# Fitting a small helical binder to Cas2

A leucine sits on a helix of Cas2, offering a greasy side chain among alanines, glutamines and a serine. It marks the site approached here by a 65-residue minibinder. The target is the CRISPR-associated protein Cas2 from unclassified Gammaproteobacteria.

Target sequence: MKYAVVINLDYSSHPQALLGRLWQDIKHGMEEAGFARDGRCFTIQLPREQACALARSVMEQLAAQSEYHAHHIHSYLKDFYGYDVSATTNLLVAPLDGIVVRQERED

Starting binder: MSEEQERALRRLMEEALRRGMSAQEVLERMERIAGSDSDPDGFARLYMRYLELRRERLAAEAAAQ

Predicted starting complex, target first:
Amino acid sequence: MKYAVVINLDYSSHPQALLGRLWQDIKHGMEEAGFARDGRCFTIQLPREQACALARSVMEQLAAQSEYHAHHIHSYLKDFYGYDVSATTNLLVAPLDGIVVRQERED
Amino acid sequence: MSEEQERALRRLMEEALRRGMSAQEVLERMERIAGSDSDPDGFARLYMRYLELRRERLAAEAAAQ
């Protein structure tokens, strides 16, 4: 089972320097816990409930740091949600083979 | 989580630290032991504890180099 967790910070409401540092800490904490990252999407080979509990625990560990204030780290988040990867459809399927743009010869 | 499952997870964590198992292998084995257990918070707590111990061990090894 593969599960994805998306984390987006609210850059419109907070200082960029603070959120930049928070994002680096989020990337490190999630990757150390075993998530693979693609942009703001973190995936892991765990069932839904375990993946969610782990992601929340990473964020709680970060929240304990004095710079982020333990009670308010969620105020920096725009999105924090998950989904089952098997419930997604990849719409970036490669272009159909055999589509050929033919250039005409000059006469 | 049952006491037997918790003991099995703790033994796995000790083995993982001793042998230097990859994070993917540790997670796979922990997930199999926990199964569809309704205690995902207990699972996450034990795994986060394992990560803390792993960091401490790696730091101690680096200091000894």

Every structure and every effect on binding below comes from computation, not experiment. Each variant is built on the best design so far, called the reference, and compared with it.

## 1. Tyr47Phe

The binder's Tyr47, on helix 3, rests against target Ala33 and Leu54 and hydrogen-bonds to the Ala33 backbone. Carrying Tyr47Phe, the binder probably binds about as well as the reference, which stays. Phenylalanine loses the hydrogen bond but keeps both packing contacts, which may suffice here.

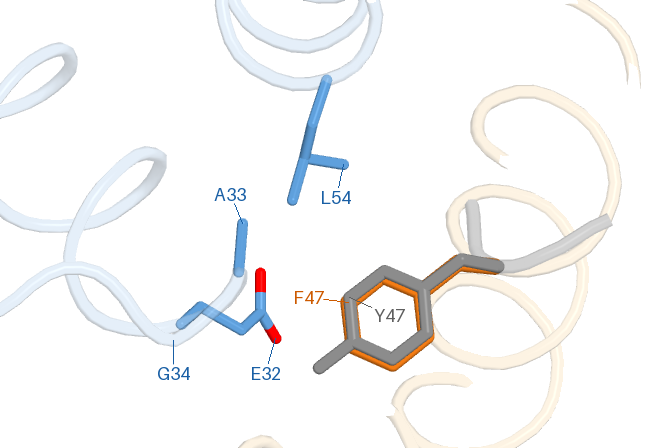
Tyr47Phe, with the old side chain gray, the new one orange, and target residues including Ala33 and Leu54 blue. Here and below, any dashes link polar atoms that lie close in one sampled model; a bond that most other predictions lack is treated as absent in the text.

## 2. Phe43Ile + Met48Ile

Binder Phe43 touches target Leu46 and Gln50, while Met48 spans target Leu54, Ser57, Val58 and Gln61. As long as both edits are included, the binder is expected to fall far short of the reference. No reliable pose emerges. Short, branched isoleucines may lack the reach, though either edit could be responsible.

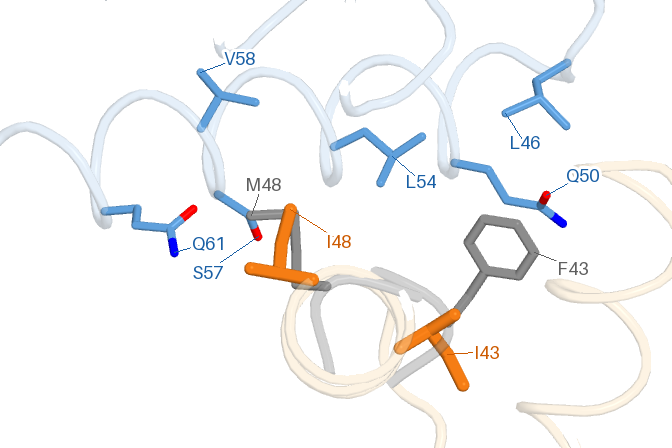
Phe43Ile + Met48Ile with target Leu46, Gln50, Leu54, Ser57, Val58 and Gln61.

## 3. Ala44Ser + Arg55Lys

Binder Ala44 meets target Ala53, and Arg55 lies against target Glu32 in a salt bridge. Modeled together, the edits appear to impair binding. Serine adds hydrogen bonds to target Ser57 and the Ala53 backbone, while lysine keeps the salt bridge but loses the packing. The new bonds may not repay that loss, or the cost of stripping water from serine.

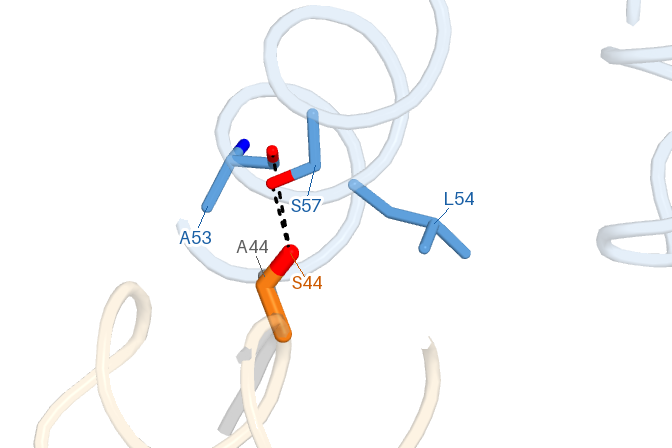
Ala44Ser with target Ala53, Leu54 and Ser57.

## 4. Met13Ala + Glu31Ser

Binder Met13, on helix 1, has no steady target contact, while Glu31, on helix 2, leans on target Leu46 and Pro47. The prediction is essentially no change, and neither edit is kept. Ser31 finds no lasting partner, but binder Leu27 picks up target Leu46 and binder Leu51 picks up target Glu32, perhaps compensating.

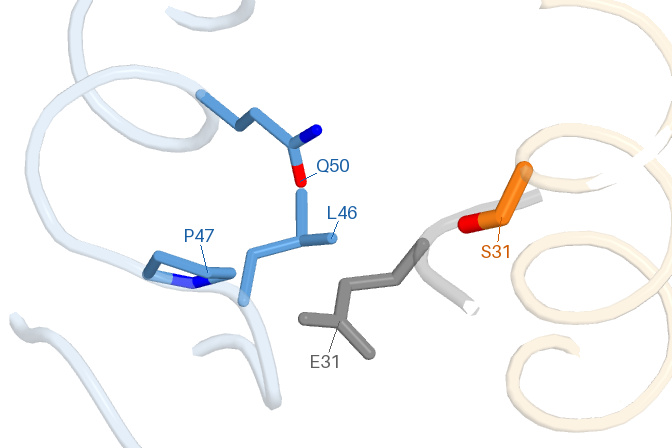
Glu31Ser with target Leu46, Pro47 and Gln50.

## 5. Gly35Thr + Leu46Val

Neither the binder's Gly35, on helix 2, nor its own Leu46, on helix 3, steadily touches the target. Predicted affinity goes up, and this variant becomes the reference. The new residues also stay off the target, and binder Glu31 loses target Pro47, so contacts don't explain the gain. Replacing a flexible glycine or adjusting internal packing might steady the fold.

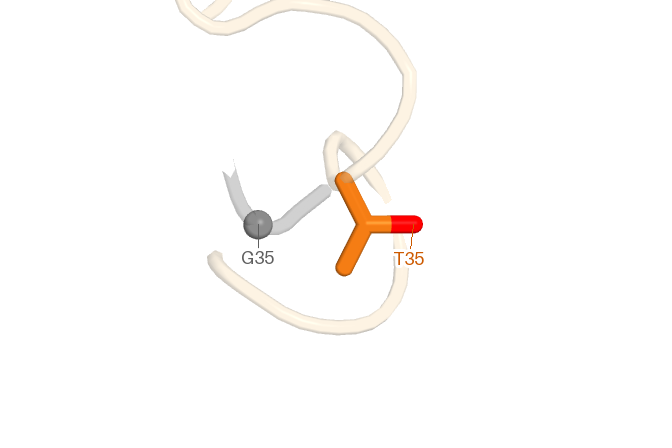
Gly35Thr, with the old binder laid onto the new pose and no target residue close enough to draw.

## 6. Leu27Met

Binder Leu27, on helix 2, touches Ile44 on a target strand. With Leu27Met, predicted binding weakens. Methionine reaches both Ile44 and Leu46 of the target, but its more flexible side chain may cost more to hold still than the extra contact returns.

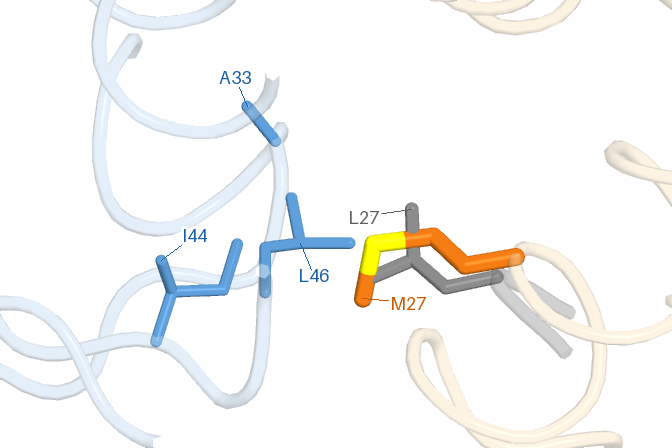
Leu27Met with target Ala33, Ile44 and Leu46.

## 7. Leu27Val + Ala44Gly

These edits shorten the binder residues that meet target Ile44 and Ala53, respectively. Carrying both, the binder is predicted to be far weaker than the reference. Its placement becomes uncertain. Lost nonpolar contact is a plausible cause, as is glycine loosening helix 3.

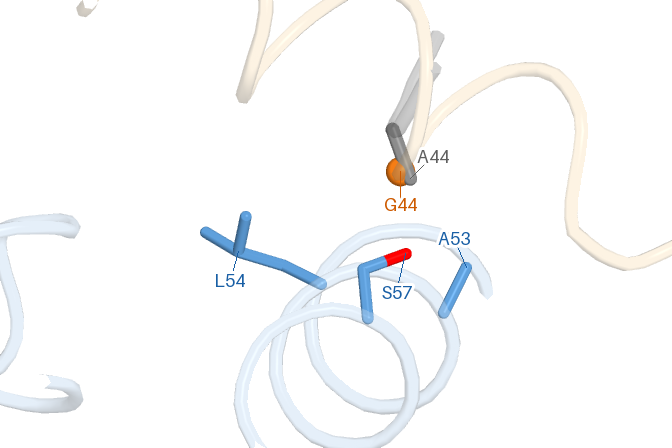
Ala44Gly with target Ala53, Leu54 and Ser57.

## 8. Leu51Arg

In the reference, binder Leu51 lies against target Glu32 and Ala33. As long as arginine sits here, the binder is expected to underperform badly. No dependable pose is found. Although the nearby glutamate offers an opposite charge, this spot probably needs a compact nonpolar side chain over the alanine.

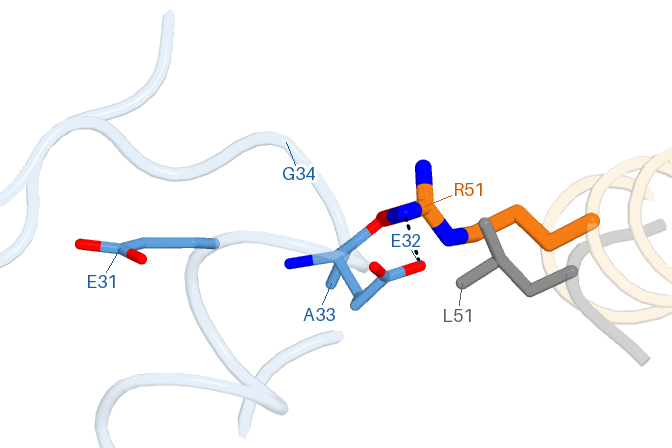
Leu51Arg with target Glu31, Glu32, Ala33 and Gly34.

## 9. Ala44Tyr + Arg55Tyr

Binder Ala44 faces target Ala53, while Arg55 pairs with target Glu32 and, in this reference, hydrogen-bonds to target Gln61. The two tyrosines, as modeled, impair binding severely. The binder has no clear position on the target. One ring may crowd the target helix, while the other removes a charge pair.

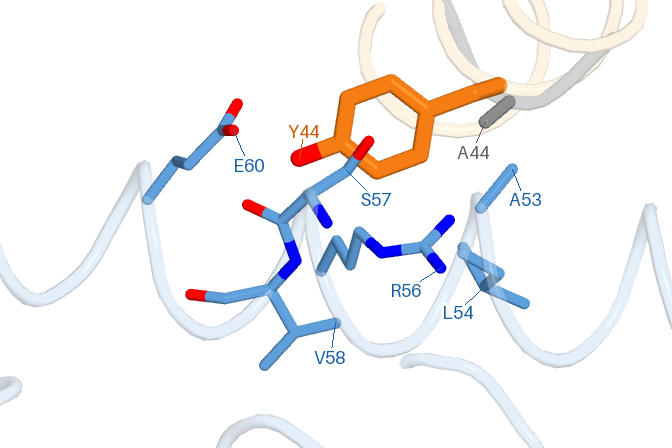
Ala44Tyr laid onto the earlier design's pose, with target residues including Ala53, Leu54 and Ser57.

## 10. Phe43Gln + Met48His

Binder Phe43 covers target Leu46 and Gln50, and Met48 covers the patch around target Leu54 and Val58. The computed result is a large step back from the reference. There is no trustworthy pose to inspect, but polar replacements probably suit these largely greasy contacts poorly.

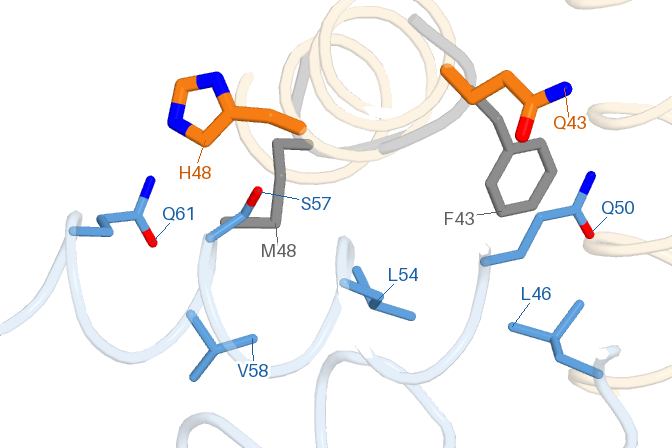
Phe43Gln + Met48His laid onto the earlier design's pose, with target residues including Leu46, Gln50, Leu54 and Val58.

## 11. Arg55Tyr

This time binder Arg55, the partner of target Glu32 and Gln61, changes alone. Predicted affinity drops sharply. Tyrosine makes no steady target contact, suggesting that arginine's charge and reach matter. This edit could account for the drop in variant 9, leaving the effect of Ala44Tyr unknown.

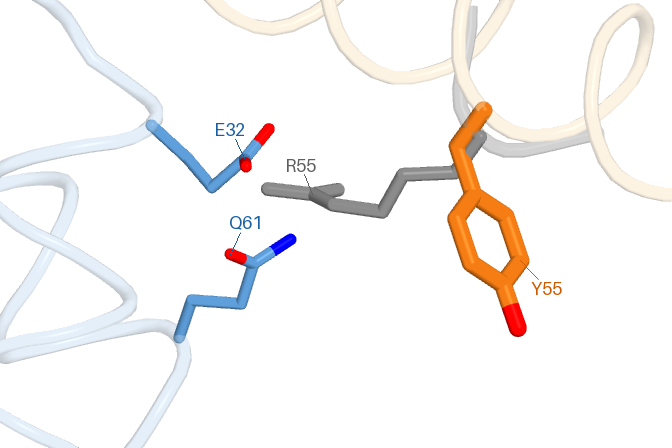
Arg55Tyr with target Glu32 and Gln61.

## 12. Glu31Ser

In the current reference, binder Glu31 only grazes target Gln50. With Glu31Ser, predicted binding improves, and the edit joins the reference. Ser31 hydrogen-bonds to Gln50 through both backbone and side chain, and binder Leu27 gains target Leu46. The smaller residue may let helix 2 settle closer. These bonds are absent in variant 4, which includes Met13Ala and lacks Gly35Thr + Leu46Val, so the benefit seems to depend on context.

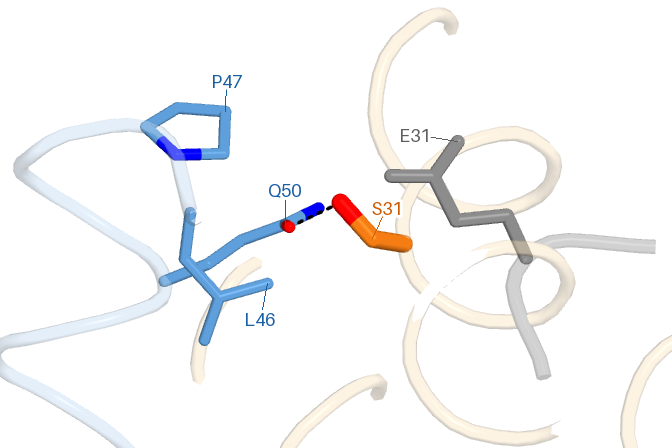
Glu31Ser with target Leu46, Pro47 and Gln50.

## 13. Pro40Gln + Ala44Val

Binder Pro40 rests on target Glu49 and Gln50, and Ala44 on target Ala53. Carrying both edits, the binder is predicted to be much weaker. Those contacts survive and valine adds target Leu54, but binder Ser31 loses its side-chain bond to Gln50. Binder Asp37 also comes up against the like-charged Glu49. The interface probably shifts unfavorably, despite a new backbone hydrogen bond from binder Ala34 to Gln50.

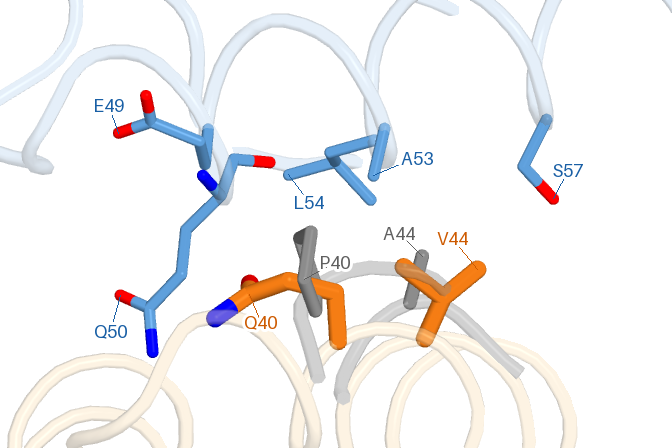
Pro40Gln + Ala44Val with target Glu49, Gln50, Ala53, Leu54 and Ser57.

## 14. Ala23Lys

Binder Ala23, on helix 2, has no regular target partner. As long as lysine replaces it, the binder is expected to trail the reference by a wide margin. Lys23 hydrogen-bonds to the backbone of target Glu31 and touches target Gly34, while binder Ser31 loses its bonds to target Gln50. The new foothold may pull helix 2 out of a better position.

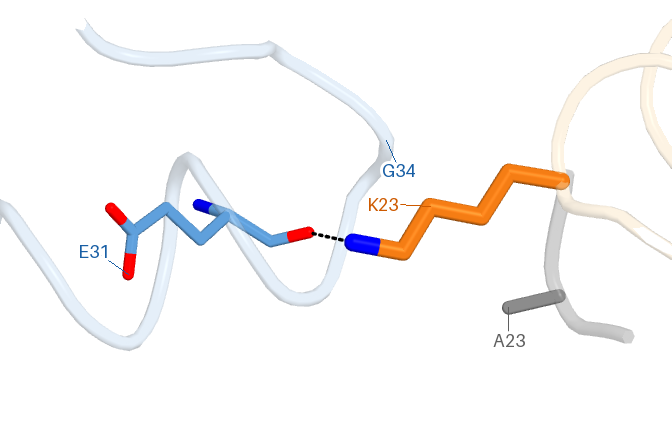
Ala23Lys with target Glu31 and Gly34, the old binder laid onto the new pose.

## 15. Ala60Glu

Binder Ala60 lies late in helix 3, with no lasting target contact. The modeled edit appears to leave binding about the same, and it is not kept. Glutamate finds no partner either, which likely explains the indifference.

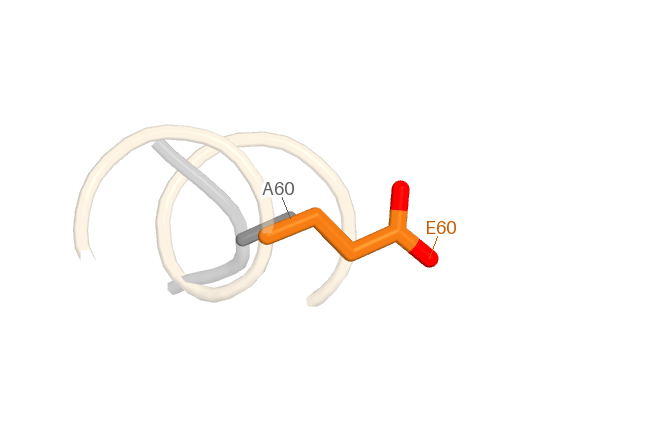
Ala60Glu, with no target residue close enough to draw.

## 16. Tyr47Phe

Binder Tyr47 still touches target Ala33 and Leu54 and hydrogen-bonds to the Ala33 backbone. With Tyr47Phe on this reference, predicted binding weakens. Again the packing stays and the hydrogen bond goes. Since the same loss is tolerated in variant 1, the hydroxyl's value seems to depend on the rest of the binder, in a way these contacts don't explain.

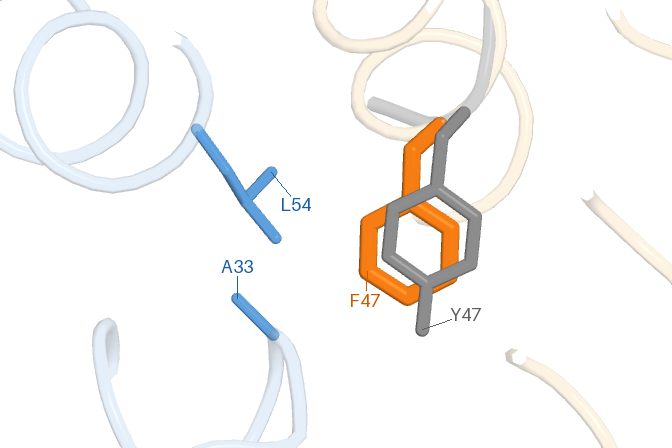
Tyr47Phe with target Ala33 and Leu54.

## What this target wants

The best design is variant 12, which carries Glu31Ser + Gly35Thr + Leu46Val and is predicted to bind far better than the start.

Final binder: MSEEQERALRRLMEEALRRGMSAQEVLERMSRIATSDSDPDGFARVYMRYLELRRERLAAEAAAQ

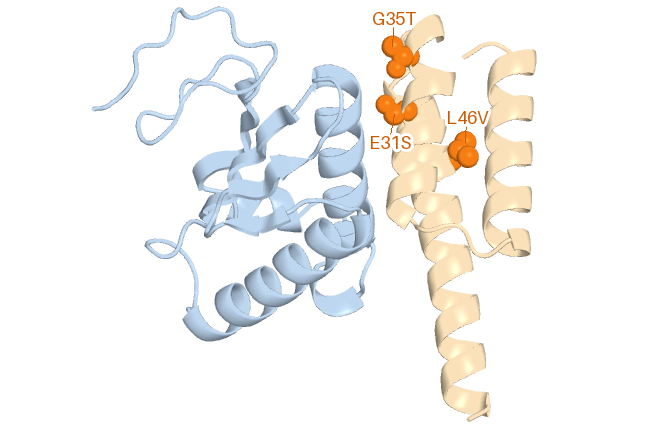
The final complex, with the target pale blue, the binder pale orange, and side chains that differ from the start as orange spheres.

The predictions favor a largely nonpolar face on binder helix 3: aromatic Phe43 against target Leu46, long Met48 across target Leu54 and Val58, and Leu51 over target Ala33. Compact binder residues Pro40 and Ala44 complete that face, although positions 40, 43, 44 and 48 are only tested in paired edits. On helix 2, leucine is preferred to methionine at position 27.

Around this core, the favored polar contacts join binder Arg55 to target Glu32, binder Tyr47 to the target Ala33 backbone, and binder Ser31 to target Gln50. Binder Thr35 and Val46, taken together, appear to help indirectly.

The predictions argue against putting charged or polar residues on the nonpolar face, replacing Arg55 with an aromatic ring, or bringing an acidic side chain close to target Glu49. They also discourage adding a contact at the expense of the hydrogen bonds between binder Ser31 and target Gln50.